Fitting a minibinder to an acetyltransferase

A proline sits in a surface helix of the target, a GNAT family N-acetyltransferase, offering a nonpolar ring among glutamates and histidines. An 84-residue minibinder is modelled across this helix and a neighboring loop. All structures and outcomes here are computed, not measured, and real binding may differ.

Target sequence: MAENLQIRLADPKEADRLAEIEAICFPPAEAASHEDVVNRMGAFPENFVVAVKNDQIVGFINGGTTDKPVLPDEFYHDITLHKKDGEIQTVFGLNVIPEYRHQGIAGELVEYFKNLAKERGKKALILTCKEHMIPFYESHGLKKLGVADSCHGGATWYDMQIWF

Starting binder: MKREIQEKLVKEFMEIVKTSKTEEELKRRVEELREKHKDYLKDAKITEMYIGLLNEKGYVSFAYSFKSKKFYIFDDDGVEEVKQ

Predicted complex (target, then binder):
């Protein structure tokens, strides 16, 4: 377990740091742009959870909320599809900067986000992931439903869900 | 689990997967590995898609994918393909 780790909701003023982390953690073709991260923070800041160590944000998890347990490609790009009172929590990204890996931070972020969704009365948390991440999410209680109808970057993606 | 211990265990796991001749032998040897190192490995999960070894907290530490035939180490924040 990481020492002196704090997990909390993001502050809107932290958007630039989150965009920096996104750019570090994903290849350019997959990373949300700086503007996209800032716009998402403005639209649904309550769905951004950060990990802080030594007064530095070192990782975050974020997503939107919706009424159906599906994650169509347009949901990632159209913030108007976000429904604050939606029954389903989604995950768009899970990020930890390389320097702070191997300390359990991603798992802590996932568990925190699951508990937050449950506390907020959401019925489920859903995401899509590449095949090699299935064991990770299954060990955190999500179930694989099958191949998603998405093809981000030409890869095969798998729908994962946990119902509360 | 510290990374150096994790890397040692995954090497033992790789040897088991590479040298087992039947599904029955593979399952037996994976459970033997888990039991031998039970201070670090709480459980083993075998599905149609992968074999995963779970750490003391019940989270996956390393796995073998039957589909890709690749080994992965899980470092809490993602997955790293283990060089063969």
């Amino acid at each position: 377990m990481a020492e002196n780790l704090q997990i909390r909701l993001a502050d809107p003023k932290e958007a630039d740091r989150l965009a920096e982390i996104e750019a570090i953690c994903f290849p350019p073709a997959e990373a949300a742009s700086h503007e996209d991260v800032v716009n998402r923070m403005g639209a649904f800041p309550e769905n951004f959870v950060v990990a802080v160590k030594n007064d530095q944000i070192v990782g975050f998890i974020n997503g939107g909320t919706t009424d159906k347990p599906v994650l169509p490609d347009e949901f990632y790009h159209d913030i108007t599809l976000h429904k604050k009172d939606g029954e389903i929590q989604t995950v768009f990204g899970l990020n930890v900067i390389p320097e702070y890996r191997h300390q359990g931070i991603a798992g802590e972020l996932v568990e925190y986000f699951k508990n937050l969704a449950k506390e907020r009365g959401k019925k489920a948390l859903i995401l899509t992931c590449k095949e090699h991440m299935i064991p990770f999410y299954e060990s955190h209680g999500l179930k694989k439903l099958g191949v998603a109808d998405s093809c981000h970057g030409g890869a095969t993606w798998y729908d994962m869900q946990i119902w509360f | 689990m510290k990374r150096e211990i994790q890397e040692k265990l995954v090497k033992e796991f790789m040897e088991i997967v590479k040298t087992s001749k039947t599904e029955e032998e593979l399952k037996r040897r994976v459970e033997e590995l888990r039991e031998k190192h039970k201070d670090y490995l709480k459980d083993a999960k075998i599905t149609e898609m992968y074999i995963g070894l779970l750490n003391e907290k019940g989270y996956v530490s390393f796995a073998y994918s039957f589909k890709s035939k690749k080994f992965y180490i899980f470092d809490d924040d993602g997955v790293e393909e283990v060089k063969q």

The proline is target Pro135, and binder Tyr50, Val60 and Phe74 gather around it, while binder Asp75 to Asp77 reach toward target His102. Mutations are always in the binder, and every residue numbered above 84 is the target's. Each trial starts from the best design so far, the working design, and only predicted improvements carry forward.

Q: What does Met49Asn do?

A: Predicted binding is greatly reduced. This loop methionine lies against target Glu131, Ile134, Lys144 and Tyr158. Asparagine, shorter and polar, probably cannot cover that patch, though the variant has no reliable placement to inspect.

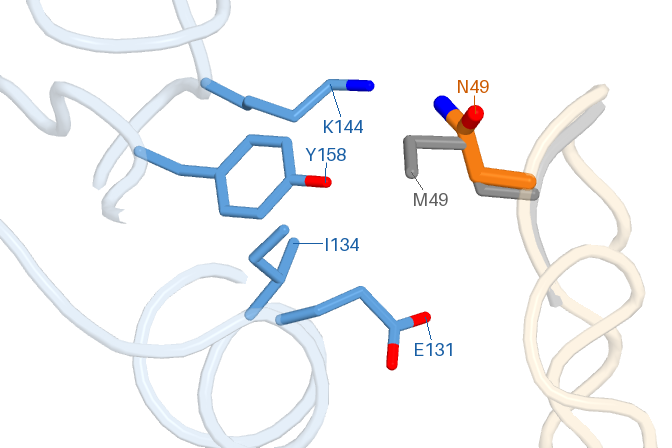
Met49Asn, with the old side chain gray, the new one orange, and target Glu131, Ile134, Lys144 and Tyr158 blue. Each close-up shows one of several predicted models, with close polar atoms joined by dashes; the description keeps to bonds found in a majority of the models.

Q: How do Arg3Tyr, Tyr59Phe, Val60Leu and Val79Thr fare together?

A: They bring a large predicted loss. The original residues meet target His102, His140, Pro135 and Met133, respectively. The variant cannot be placed with confidence, and no single mutation can be blamed.

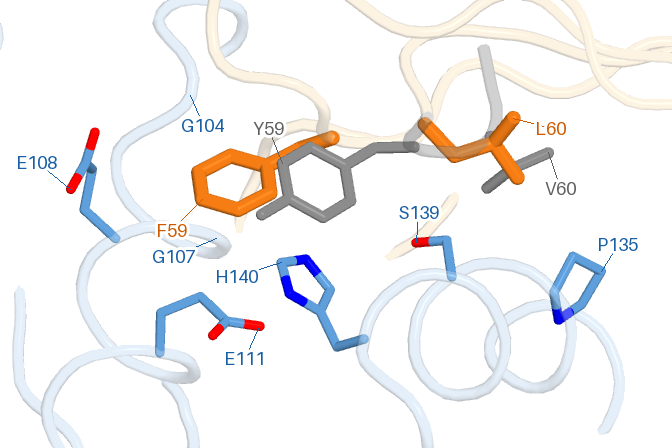
Tyr59Phe and Val60Leu near target Pro135, Ser139 and His140.

Q: What about Tyr59Leu, Ala63Pro, Ser65Gln and Phe74Tyr?

A: The set is predicted to be very damaging, and no dependable complex emerges. Ala63 lies in a strand near target Pro135, where proline could disrupt backbone hydrogen bonding, but the other mutations may contribute.

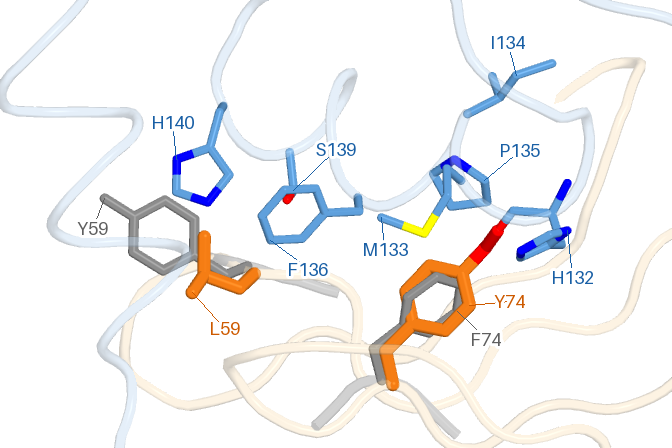
Phe74Tyr and Tyr59Leu with target His132, Pro135, Phe136 and His140.

Q: And Phe74Tyr alone?

A: Predicted binding is improved. On its strand, the ring still rests on target Pro135 and Phe136, and the residue now hydrogen bonds to the His132 backbone. The hydroxyl seems to add a polar anchor without sacrificing packing. Tyr74 joins the working design.

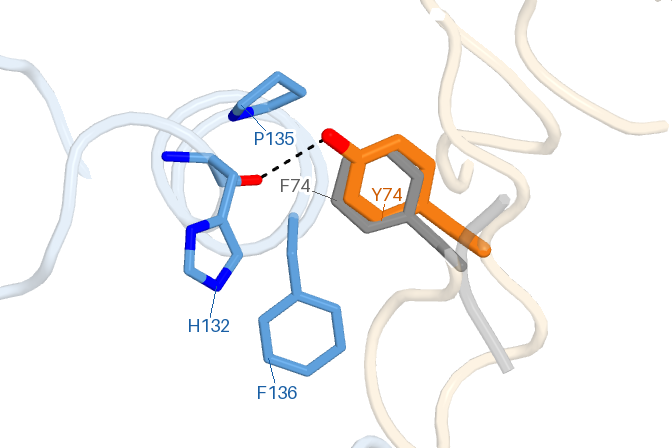
Phe74Tyr beside target His132, Pro135 and Phe136.

Q: What follows from the charge reversal Lys67Glu?

A: Predicted binding is about unchanged. This loop position loses a hydrogen bond to target Tyr158 and puts a negative charge near Glu131. Both look unfavorable, so the contacts do not explain the tolerance.

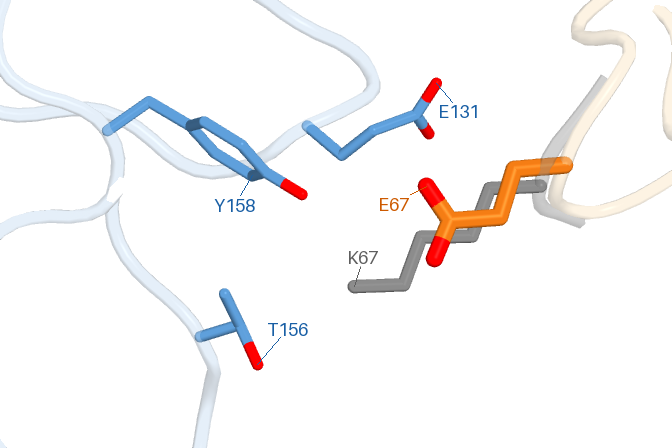
Lys67Glu near target Glu131, Thr156 and Tyr158.

Q: How does Met49Asn fare with Tyr74 present?

A: It is predicted to bind more weakly. Packing on target Ile134, Lys144 and Tyr158 gives way to glancing contact with Glu131 and Lys144, and binder Glu48 loses its salt bridge to Lys144. Methionine's nonpolar reach appears useful here.

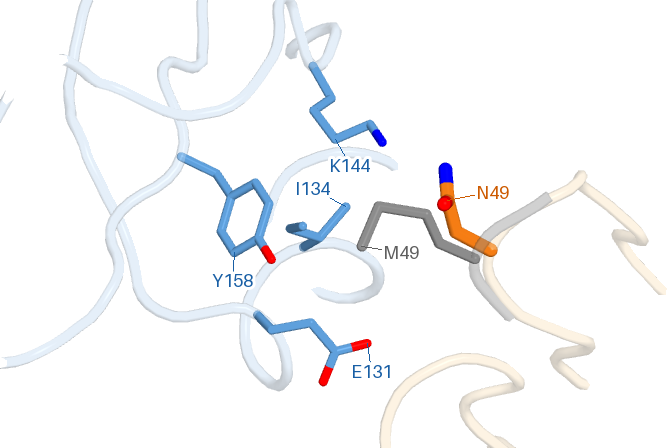
Met49Asn with target Glu131, Ile134, Lys144 and Tyr158.

Q: What happens with Lys45Gly, Met49Val, Tyr59Phe and Lys67Glu?

A: Predicted binding falls sharply, leaving the binder's position uncertain. Glycine cannot keep Lys45's salt bridge to target Glu138, and valine lacks methionine's length. Either could matter, but neither is isolated.

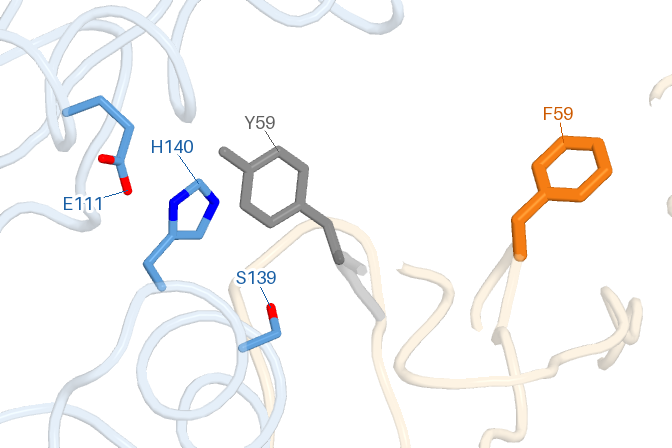
Tyr59Phe, overlaid on the working design's pose, near target Glu111, Ser139 and His140.

Q: What comes of Arg3Val, Tyr50Phe, Val60Ile and Lys67Gln?

A: The predicted loss is large, with no trustworthy arrangement of the complex. Tyr50 lies against target Pro135 and hydrogen bonds to Glu138, so removing its hydroxyl is one possible cause among several.

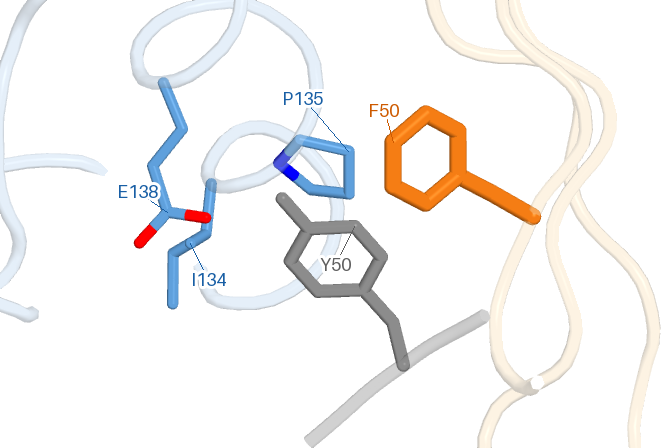
Tyr50Phe, overlaid on the working design's pose, beside target Ile134, Pro135 and Glu138.

Q: What is the effect of Arg3Thr?

A: Predicted binding is reduced. Arg3, in the binder's first helix, only grazes target His102, and threonine makes no lasting contact. So small a difference does not readily explain the result.

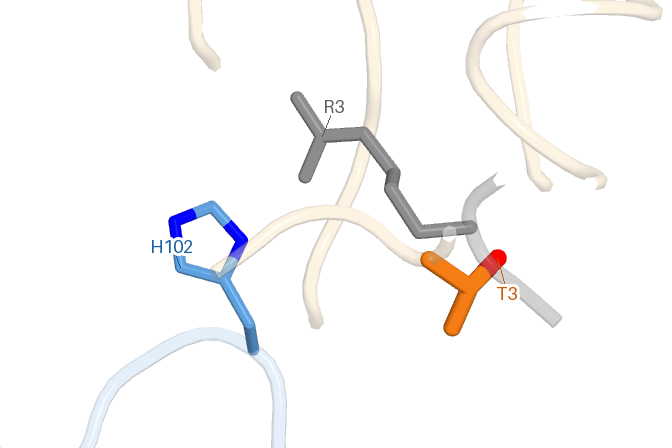
Arg3Thr near target His102.

Q: How does Asp75Glu fare?

A: It is predicted to be tolerated, without a gain. The longer acid still touches target His102 but loses its hydrogen bond there. The binder shifts, and its Asp76 loses a backbone bond to Gly107. Why these losses cost so little is unclear.

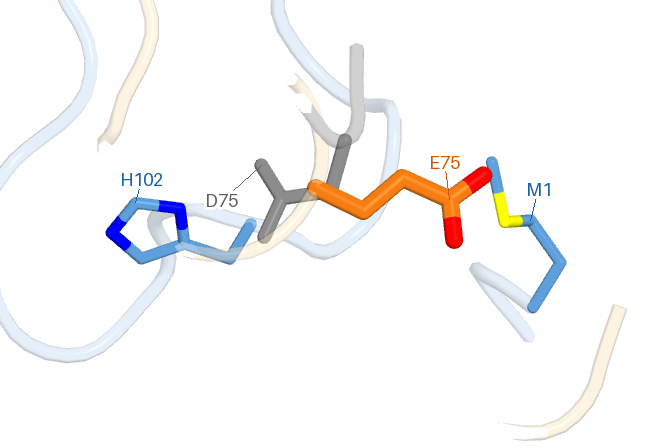
Asp75Glu with target Met1 and His102.

Q: What about the same lengthening at Asp77Glu?

A: Predicted binding stays about level. Aspartate hydrogen bonds to the target backbone at His102, Gln103 and Ile105. Glutamate instead reaches the Val96 backbone and lies against target Cys25, Asn95 and Arg101, apparently an even trade.

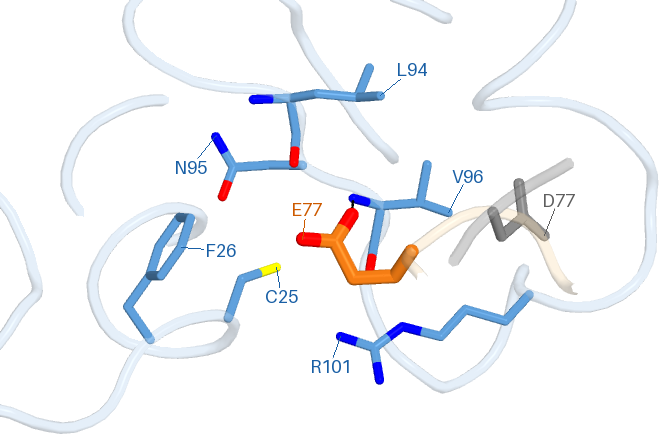
Asp77Glu, with the old binder overlaid on the new pose, among target Cys25, Asn95, Val96 and Arg101.

Q: What do Val60Asn, Tyr74Lys, Asp77Pro and Glu80Lys do together?

A: The variant is predicted to bind far more weakly and finds no convincing placement. It replaces residues covering target Pro135 and removes acids that hydrogen bond to the His102 loop, so both parts of the interface may suffer.

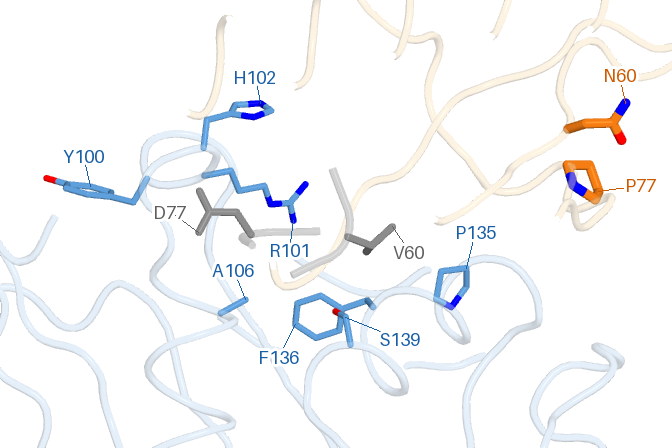
Asp77Pro and Val60Asn, overlaid on the working design's pose, near target Arg101, His102, Pro135 and Ser139.

Q: What do Tyr59Lys, Ser65Met, Lys67Glu and Val79Ala do together?

A: They give a predicted gain, and all enter the working design. Lys59 lies along target Ser139 and His140. Met65 trades serine's hydrogen bond to Glu131 for packing on Glu131 and Pro135, while Glu67 and Ala79 only brush the target. Elsewhere, binder Ser68 and Asp76 gain hydrogen bonds to Glu131 and His140, respectively, and Met49 leaves Ile134. Fuller coverage of the helix may help, but the credit belongs to the set.

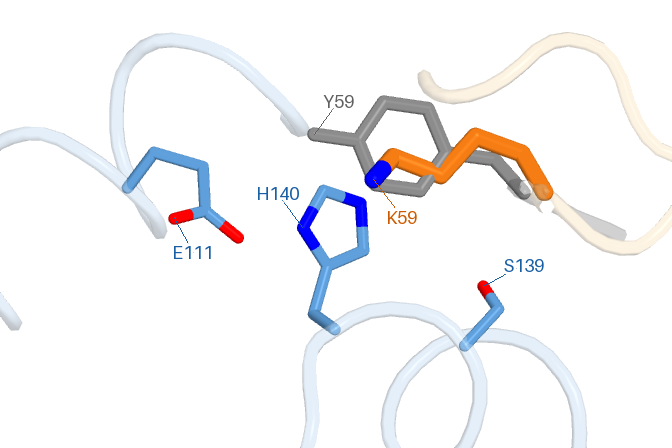
Tyr59Lys beside target Glu111, Ser139 and His140.

Q: What happens with Phe66Leu?

A: Predicted binding is reduced. Phe66 has no persistent target contact, and leucine merely skims Glu131. Binder Met65 and Ser68 gain contacts, but Lys59 loses its packing on His140 and Val60 on Ser139. The ring may help shape the binder's own surface.

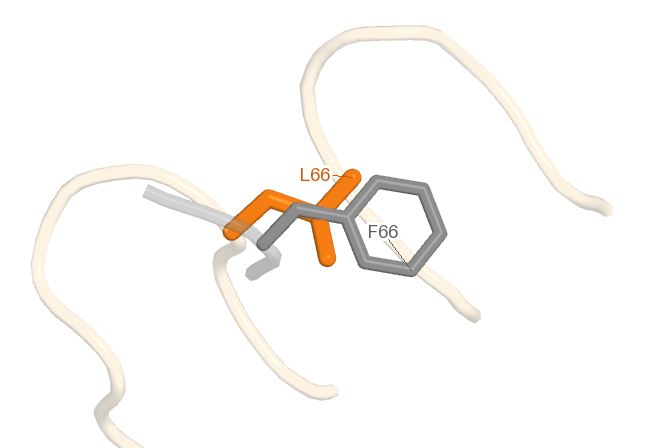
Phe66Leu, with no target residue close enough to draw.

Q: What does Asp77Tyr do?

A: It is predicted to be damaging. In the working design, Asp77 hydrogen bonds along the target backbone from His102 to Ala106. Tyrosine rests on Val96, Arg101 and Ala106 without those bonds, and binder Asp76 loses its bond to His140. A helix begins here, and its exposed backbone NH groups probably suit a carboxylate better than a ring.

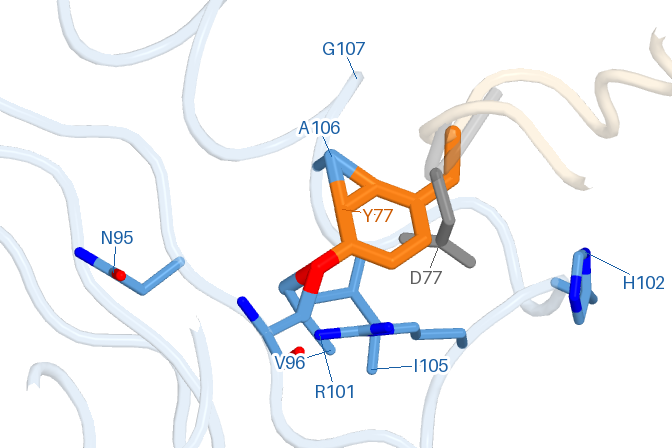
Asp77Tyr among target Val96, Arg101, His102 and Ala106.

Q: How do Met49Lys, Lys59Tyr, Val60Leu and Gly78Tyr fare?

A: Predicted binding is greatly reduced. Lys49 puts a positive charge beside target Lys144, Tyr59 and Leu60 lack the packing on Ser139, and Tyr78 reaches target Cys25. The binder shifts, losing its salt bridges to Glu138 and Lys144 and Tyr74's contact with Pro135. Repulsion and added bulk are both plausible causes.

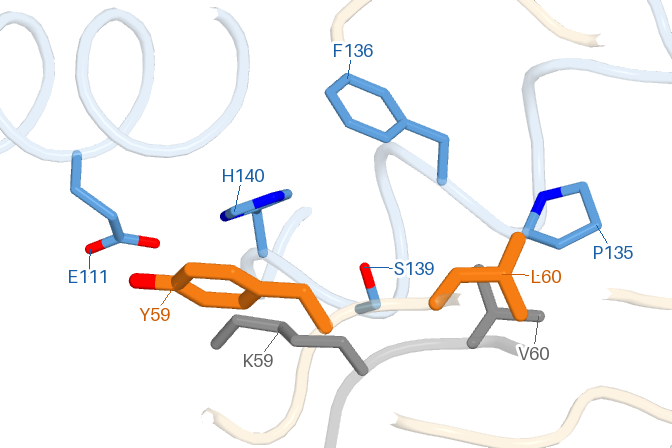
Val60Leu and Lys59Tyr near target Pro135, Phe136, Ser139 and His140.

Q: What comes of Lys45Glu, Lys59Tyr, Val60Leu and Ala79Val?

A: A large predicted loss follows, with no reliable model of the complex. Lys45Glu turns the salt bridge partner of target Glu138 into a like charge, which may hurt, though its effect cannot be separated from the rest.

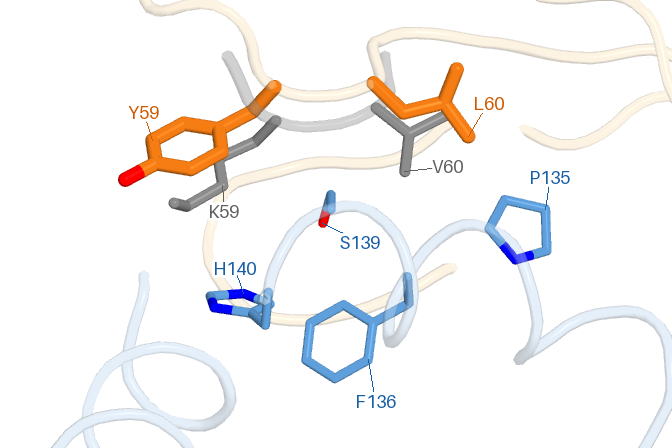
Val60Leu and Lys59Tyr with target Pro135, Phe136, Ser139 and His140.

The best design carries Tyr59Lys, Ser65Met, Lys67Glu, Phe74Tyr and Val79Ala. It is predicted to bind much more tightly than the start, through a confidently modelled interface.

Final binder: MKREIQEKLVKEFMEIVKTSKTEEELKRRVEELREKHKDYLKDAKITEMYIGLLNEKGKVSFAYMFESKKFYIYDDDGAEEVKQ

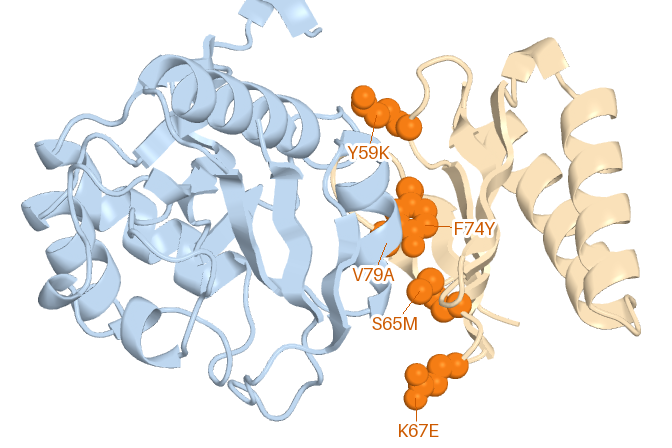
The final complex, with the target pale blue, the binder pale orange and the mutated side chains as orange spheres.

The predictions favor a binder that surrounds target Pro135 with aromatic and nonpolar side chains: Tyr50, Val60, Met65 and Tyr74. The best-isolated gain is tyrosine at 74, which both packs and hydrogen bonds. Nearby, they favor methionine at 49 against target Lys144 and Tyr158, with binder Lys45 and Glu48 opposite the charges of Glu138 and Lys144. Toward the His102 loop, position 77 does best with an acid, aspartate or glutamate, that can reach target backbone.

They argue against asparagine at 49, tyrosine at 77, and assuming that peripheral residues such as Arg3 and Phe66 are free to change. Every set that alters Lys45 or Val60 also brings a large predicted loss, which warrants caution, although neither position is tested alone.